# Shaping an antibody Fv against a phage cysteine protease

The starting design is an antibody Fv set against a helix and neighboring strands of a cysteine protease from unclassified Caudoviricetes.

Target, possibly a single domain: MIQAEMRTGDACILWVRDHGQSDVCNMVAGLVCTLAGWVHNTADRVLDCRTEPGDASIIAKGGEQMRAGFDFVAQGLRQLEASFPQELRFLEK

Starting design: VH: EVQLVESGGGLVQPGGSLRLSCVASGFPFDLFDMNWVRQAPGKGLEWLSYIGGRKPVTYYADSVKGRFTISRDNAKNSMYLQMNSLRAEDTAVYYCVRERLRLLPDYPDDDGQSWGQGTLVTVSS VL: DIVMTQSPLSLPVTPGEPASISCRSSQSLKLGGKNILDWYLQKPGQSPQLLIYLGSRRASGVPDRFSGSGSGTDFTLKISRVEAEDVGVYYCMQPLDPDTFGQGTRLEIK

Computed backbone of the complex, before any changes:
């Protein structure tokens, strides 16, 4: 089961870990990759932007435009969790 | 080979000004975030300032805010620290620091942080 | 500002023995499930080098005898077997708000 965790605020994190069904993994990877590109171009500072099998993290701080990207990706993750509740768990704070 | 070479240090009187330079080579300078860090003789490390690579946002430590200005010139692969209103407590070795590169997943792993050798600034009458 | 407090400030060790250095922050460095805490080593006569980032990830080229652990406000750097080349001053640092170093721990061979 894929575990996704997001916090937003002045500093934002998306942390995605573990494995699920390959179709759901690929959809989540698409969202993660999109957010990685977004924060690289909009964040005041990127603290981490890593992807490894079963452990991906995007950590950034500063900027309303940057934070809007996290909010956008959160919408995608909520929809995936609703569609595949046995494959993805998404924790928002 | 990644190289960071600081220059511009020297002896200056209190209230004076200096401009430090850091010339970078061996990497795509405009992609990397950069810092200044100092170390007073016999003392620990103190972070001073940060400047973003792709988005040139700046941050400063409270101890230098309003007196020091970080800047960069990507065409010259150079970063600068303009130091004004210098005080005796600003006496230190000043390091140029390249942050870890955080790129999209398909880029080669270049997550190493690099430090220059430092340049000495002495503020004394 | 987030205050970083290290202990001990001086750590004499015998080669081959383990060493442990503590770092405490005045505020939590936890963001989601990640801890935003780095460790540095400054060897005698050298510039500092990054050892550990995000609390526990080893930087490139760092031997696996170095490990970082802890969470929230309490962090530990461990060296499983101290070697002569490990002498120097160790610093913890938080890059979350804004960058702050601990005061340093001098590791020496006794």
């Amino acid at each position: 089961m894929i575990q996704a965790e997001m916090r937003t605020g002045d500093a934002c994190i998306l942390w995605v870990r573990d494995h699920g069904q390959s179709d759901v993994c690929n959809m989540v990877a698409g969202l993660v990759c999109t957010l990685a590109g977004w924060v690289h171009n909009t964040a005041d500072r990127v603290l981490d932007c890593r992807t490894e099998p079963g452990d991906a993290s995007i950590i950034a701080k500063g900027g309303e435009q940057m934070r809007a990207g996290f909010d956008f990706v959160a919408q995608g993750l909520r929809q995936l969790e609703a569609s595949f509740p046995q494959e993805l768990r998404f924790l928002e704070k | 080979e990644v190289q960071l070479v600081e220059s511009g240090g020297g002896l200056v009187q209190p209230g004076g000004s200096l401009r430090l330079s850091c010339v970078a080579s061996g990497f795509p300078f405009d992609l990397f975030d950069m810092n200044w860090v100092r170390q007073a003789p016999g003392k620990g490390l103190e972070w001073l300032s940060y400047i973003g690579g792709r988005k040139p946002v700046t941050y400063y430590a409270d101890s230098v805010k309003g007196r020091f200005t970080i800047s960069r010139d990507n065409a010259k692969n150079s970063m600068y620290l303009q130091m004004n209103s210098l005080r005796a407590e600003d006496t230190a070795v000043y390091y140029c620091v390249r942050e870890r590169l955080r790129l999209l997943p398909d880029y080669p792993d270049d997550d190493g942080q690099s430090w220059g050798q430092g340049t000495l600034v002495t503020v004394s009458s | 500002d987030i205050v970083m407090t290290q202990s001990p400030l001086s750590l004499p060790v015998t080669p081959g023995e383990p060493a442990s250095i503590s770092c405490r922050s005045s505020q939590s460095l936890k963001l989601g499930g990640k801890n935003i805490l780095d460790w540095y080593l400054q060897k005698p006569g050298q510039s500092p080098q990054l050892l550990i980032y995000l609390g526990s990830r080893r930087a490139s080229g760092v031997p696996d005898r170095f490990s970082g652990s802890g969470s929230g406000t309490d962090f530990t750097l461990k060296i499983s077997r101290v070697e002569a080349e490990d002498v120097g001053v160790y610093y913890c640092m938080q890059p979350l708000d804004p960058d702050t170093f601990g005061q340093g721990t001098r590791l020496e061979i006794k």

The heavy chain meets target A36 and H40 on the helix and reaches the strand beginning at D44. The light chain covers target I13, W15 and I59, and both chains form salt bridges with target R45. Numbering runs sequentially along each chain.

All structures and outcomes come from comparing computer predictions, with nothing measured. Each trial mutates the template, the best design so far.

## The light-chain loops and the target's strands

What happens with light-chain L31K and R57W? L31 rests on target R7, A11 and I13, while R57 pairs with target E52 and D55. The design ranks far worse and has no reliable pose. Lysine may repel target R7, but either mutation could be responsible.

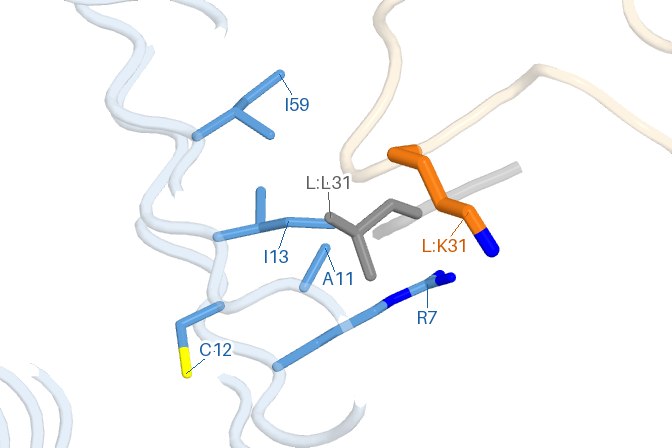
Light-chain L31K near target R7, A11 and I13, with the old side chain gray, the new orange and target residues blue. Throughout, dashed lines are the polar contacts of just the one model drawn; only those that persist from model to model count as bonds in the text.

How do light-chain K34R and D99F fare? K34 lies across target I13, W15 and I59, and D99 pairs with target R45. This pair ranks better and becomes the template. R34 forms salt bridges with target D48 and D55, while F99 lies against target R45. These contacts plausibly outweigh the lost salt bridges to R45.

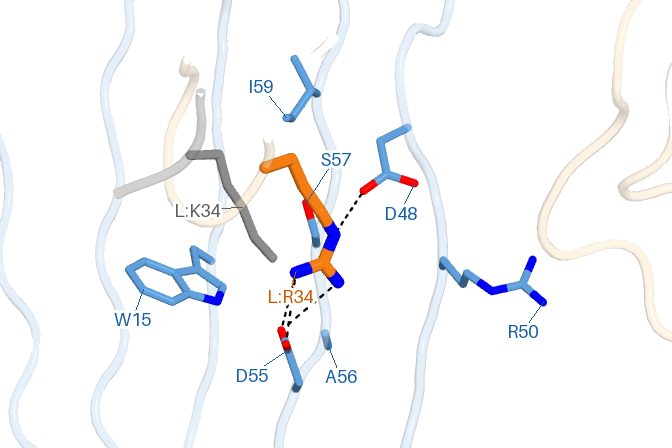
Light-chain K34R near target D48, D55, S57 and I59.

What about heavy-chain K55S and R100M with light-chain R34Y? K55 bonds to target T42 and D44, R100 has no consistent partner, and R34 holds target D48 and D55. The result ranks far worse, without a dependable pose. Removing salt bridges from both chains at once may be too costly.

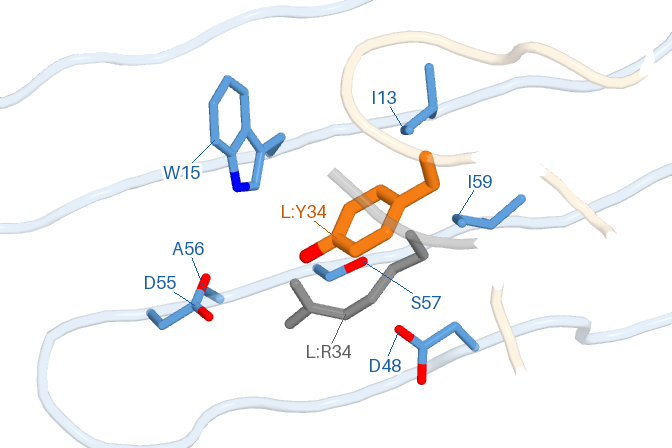
Light-chain R34Y near target D48, D55 and I59.

## The rim of the interface

How do heavy-chain L103F and light-chain F99K compare with the template? L103 grazes target H40 and C49, and F99 leans on target R45. They rank worse. F103 only brushes target H40, while K99 puts a positive charge beside target R45, making repulsion a likely cause.

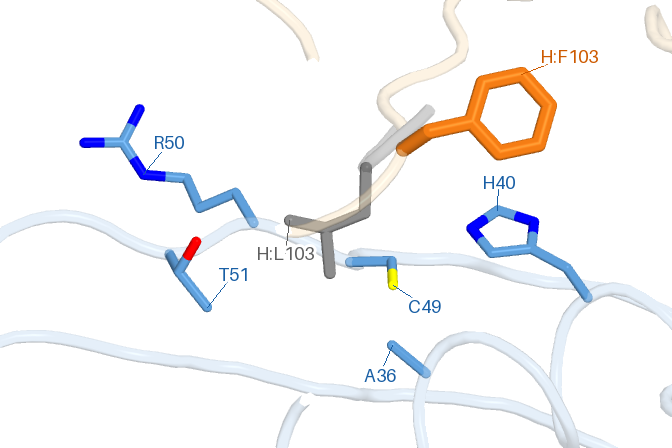
Heavy-chain L103F near target A36, H40 and C49.

What follows from light-chain G32Q and R57Y? G32 skims target I13 and W15, while R57 lies against target R50 and pairs with E52. The variant ranks worse. Q32 hydrogen-bonds to target E5 and Y57 to target R50, but these bonds may not repay the lost salt bridge and glycine flexibility.

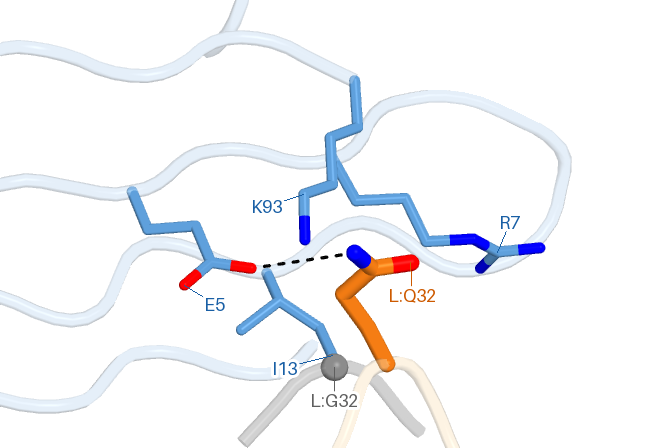
Light-chain G32Q near target E5, R7, I13 and K93, with the old binder overlaid on the new pose.

And light-chain G32D with G33L? Both glycines lightly touch target W15, and G32 also grazes target I13. This design ranks worse. D32 pairs with target K93 but approaches the like-charged E5, and L33 makes little contact. Both replacements of G32 accompany a decline, suggesting that this loop suits glycine.

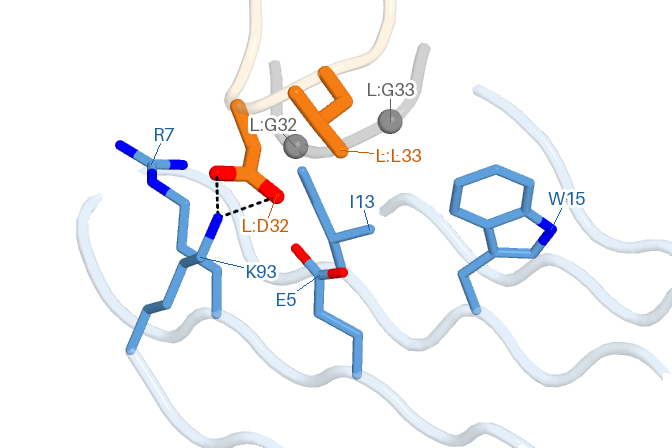
Light-chain G32D and G33L near target E5, W15 and K93, with the old binder overlaid on the new pose.

## Around the strand carrying target R45

Where do light-chain D97S and F99R lead? D97 just reaches target K61, and F99 rests on target R45. The pair ranks far worse, and no trustworthy pose emerges. As with lysine at this position, repulsion from target R45 is plausible, though losing D97 may also matter.

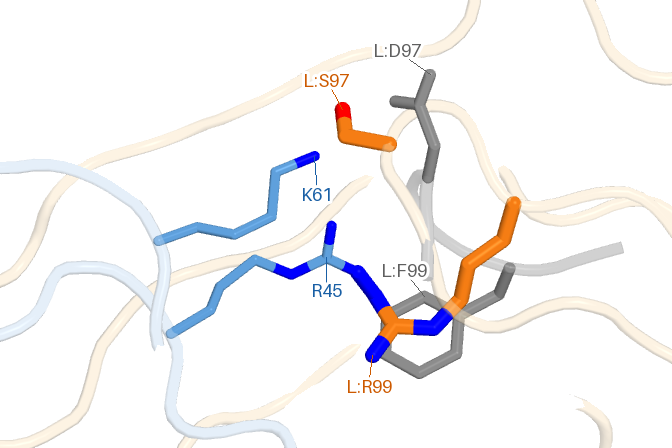
Light-chain D97S and F99R near target R45 and K61.

What if heavy-chain Y59I accompanies light-chain R34Y? Y59 contacts target R45, and R34 pairs with target D48 and D55. The ranking is about level, so the template stays. I59 still meets target R45, while Y34 covers target I13, W15 and I59 and hydrogen-bonds to R50. Heavy-chain R100 picks up target D48, perhaps compensating in a way the earlier R100M variant cannot.

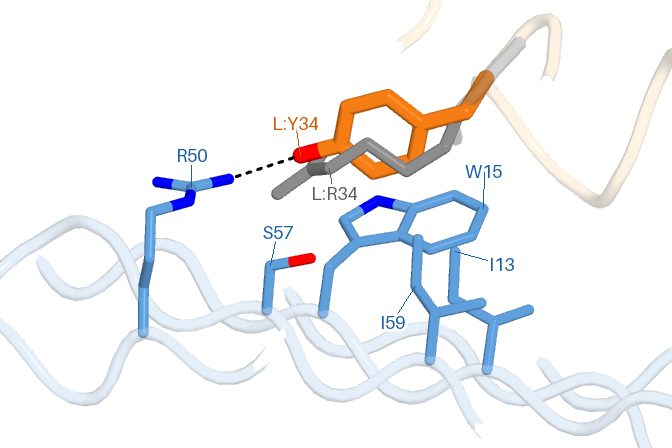
Light-chain R34Y near target I13, W15, R50 and I59, with the old binder overlaid on the new pose.

How do heavy-chain R102M and light-chain L96A perform? R102 contacts target H40, L47 and C49, and the L96 backbone bonds to target R45 and K61. They rank better, and both carry forward. M102 lies along target V46, L47 and D48, A96 keeps the bond to target K61, and heavy-chain L104 settles against target A36 and C49. A flexible side chain that follows the strand may help.

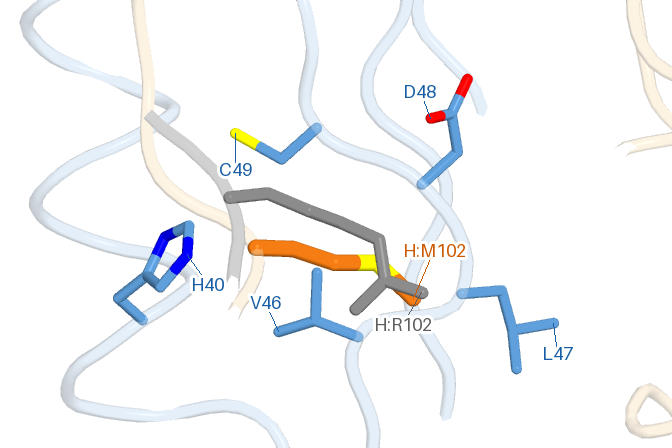
Heavy-chain R102M near target H40, V46, L47 and D48.

What comes of light-chain L54Y and D97F? L54 sits against target D48, while D97 skims target R45 and K61. Together they rank far worse. Y54 adds a hydrogen bond to target D48 and F97 meets target R45, but light-chain A96 loses its bond to target K61. The rings may displace their neighbors, although the contacts hardly explain so large a drop.

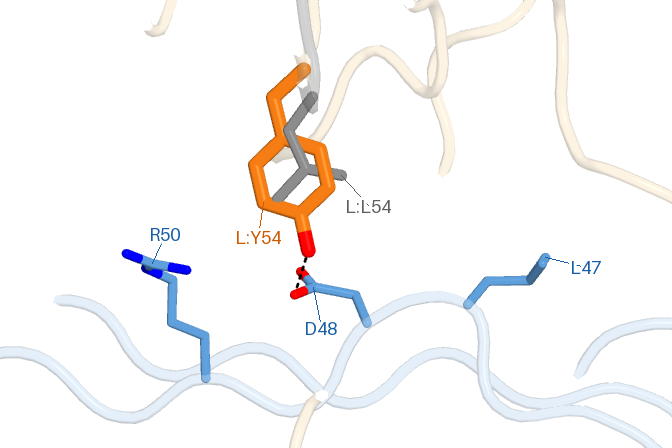
Light-chain L54Y near target L47, D48 and R50.

What do heavy-chain M102H and light-chain R57Q do? M102 lines target V46 to D48, and R57 pairs with target E52 near R50. The design ranks about the same and is not kept. H102 bonds to the target V46 backbone, while Q57 has no lasting contact. The new bond and reduced repulsion from target R50 may offset lost salt bridges.

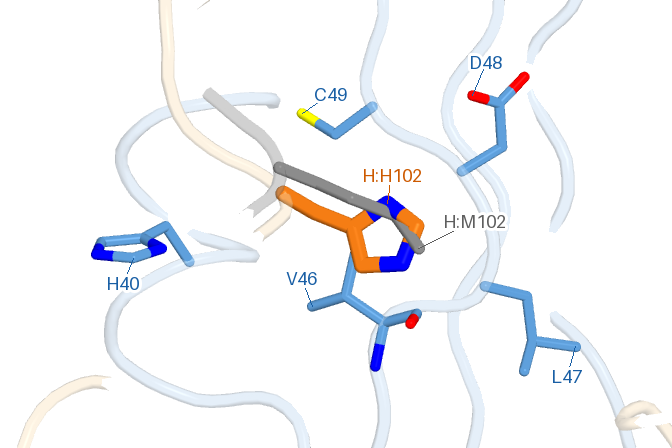
Heavy-chain M102H near target H40, V46 and L47.

## The target's helix and adjoining strands

How do heavy-chain G52R and L104D affect the design? G52 has no regular target contact, and L104 rests on target A36 and C49. The pair ranks better and enters the template. R52 hydrogen-bonds to the backbone of target H40 and A43 and lies against D44, whereas D104 merely grazes target H40. Arginine's reach is a plausible explanation, though neither mutation is tested alone.

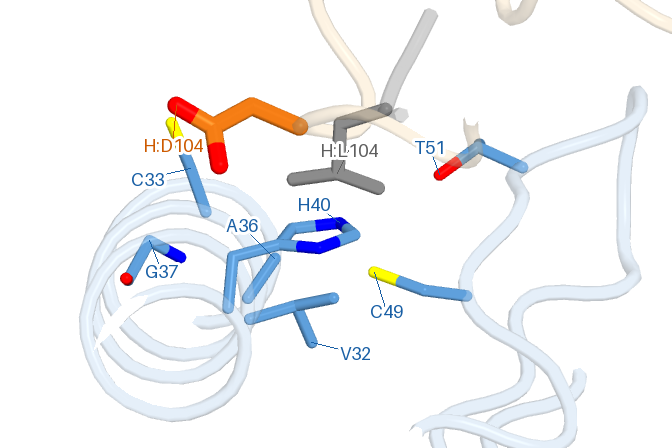
Heavy-chain L104D near target A36, H40 and C49.

What about heavy-chain D104E with light-chain L31E? D104 brushes target H40, and L31 covers target A11, I13 and I59. The ranking hardly moves, leaving the template unchanged. E104 makes only glancing contact, while E31 pairs with target R7 and still touches I13 and I59. That salt bridge may just cover the cost of placing charge on a hydrophobic patch.

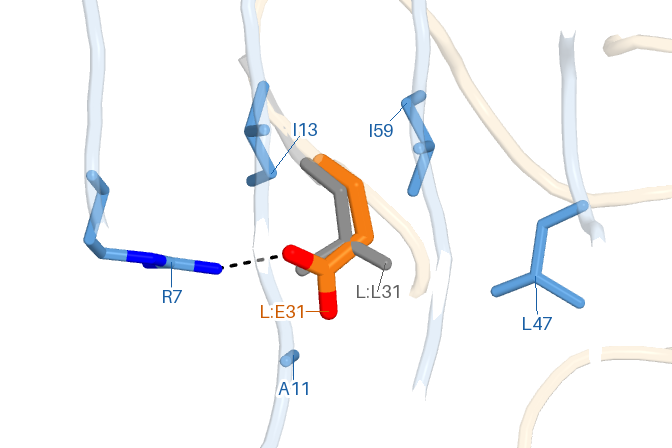
Light-chain L31E near target R7, I13 and I59.

How do light-chain P95V and D97Y fare? The P95 backbone bonds to target R45, and D97 lightly touches target K61. This variant ranks worse. V95 keeps the backbone bond, and Y97 only skims target D10, R45 and K61. The contacts offer no clear cause; losing proline might loosen the loop.

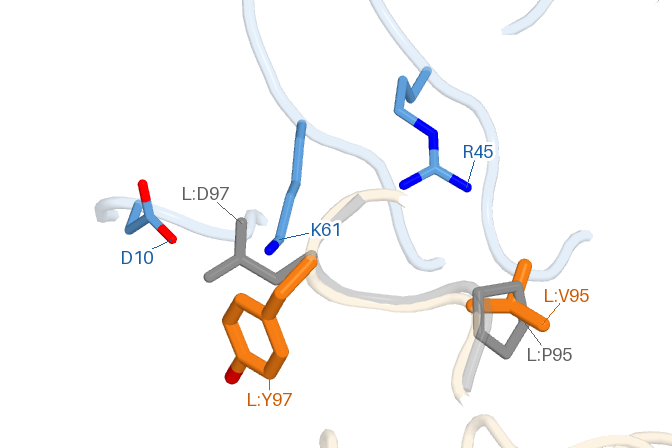
Light-chain P95V and D97Y near target D10, R45 and K61.

What happens when heavy-chain M102K joins light-chain P98L and F99Y? M102 lines target V46 to C49, while the P98 backbone and F99 ring meet target R45. The combination ranks better and becomes the template. K102 hydrogen-bonds to the target V46 backbone and pairs backbone to backbone with C49 and R50. L98 only grazes target R45, but Y99 adds a hydrogen bond to it. The added bonds probably help, though their shares cannot be separated.

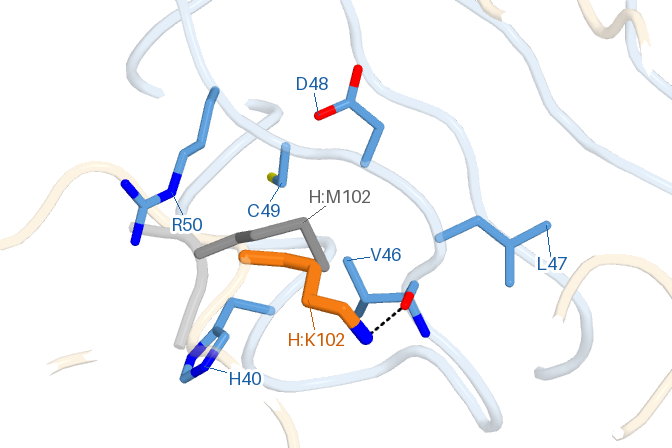
Heavy-chain M102K near target V46, C49 and R50.

## The whole interface

That template is the best design overall, ranking far better than the start, with a confidently predicted interface. It carries heavy-chain G52R, R102K and L104D, and light-chain K34R, L96A, P98L and D99Y.

Final design: VH: EVQLVESGGGLVQPGGSLRLSCVASGFPFDLFDMNWVRQAPGKGLEWLSYIRGRKPVTYYADSVKGRFTISRDNAKNSMYLQMNSLRAEDTAVYYCVRERLKLDPDYPDDDGQSWGQGTLVTVSS VL: DIVMTQSPLSLPVTPGEPASISCRSSQSLKLGGRNILDWYLQKPGQSPQLLIYLGSRRASGVPDRFSGSGSGTDFTLKISRVEAEDVGVYYCMQPADLYTFGQGTRLEIK

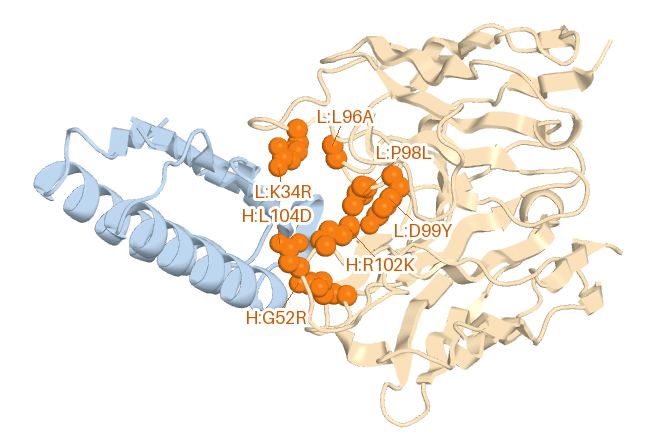
The final complex, with the target pale blue, the binder pale orange and side chains that differ from the start as orange spheres.

Because mutations come in groups, preferences at single positions are inferences. On the heavy chain, the predictions favor long side chains that reach the target's backbone: arginine at 52 for target H40 and A43, and lysine at 102 for target V46. Heavy-chain K55 stays paired with target D44, and heavy-chain L103 covers the helix.

On the light chain, they favor arginine at 34 facing target D48 and D55, and an aromatic ring at 99 against target R45. They also favor keeping the backbone bond from light-chain position 96 to target K61, and contact from light-chain position 31 to target I13 and I59.

The predictions argue against positive charge at light-chain 99 and possibly 31, bulky rings at light-chain 54, 57 and 97, and replacing light-chain G32 or P95.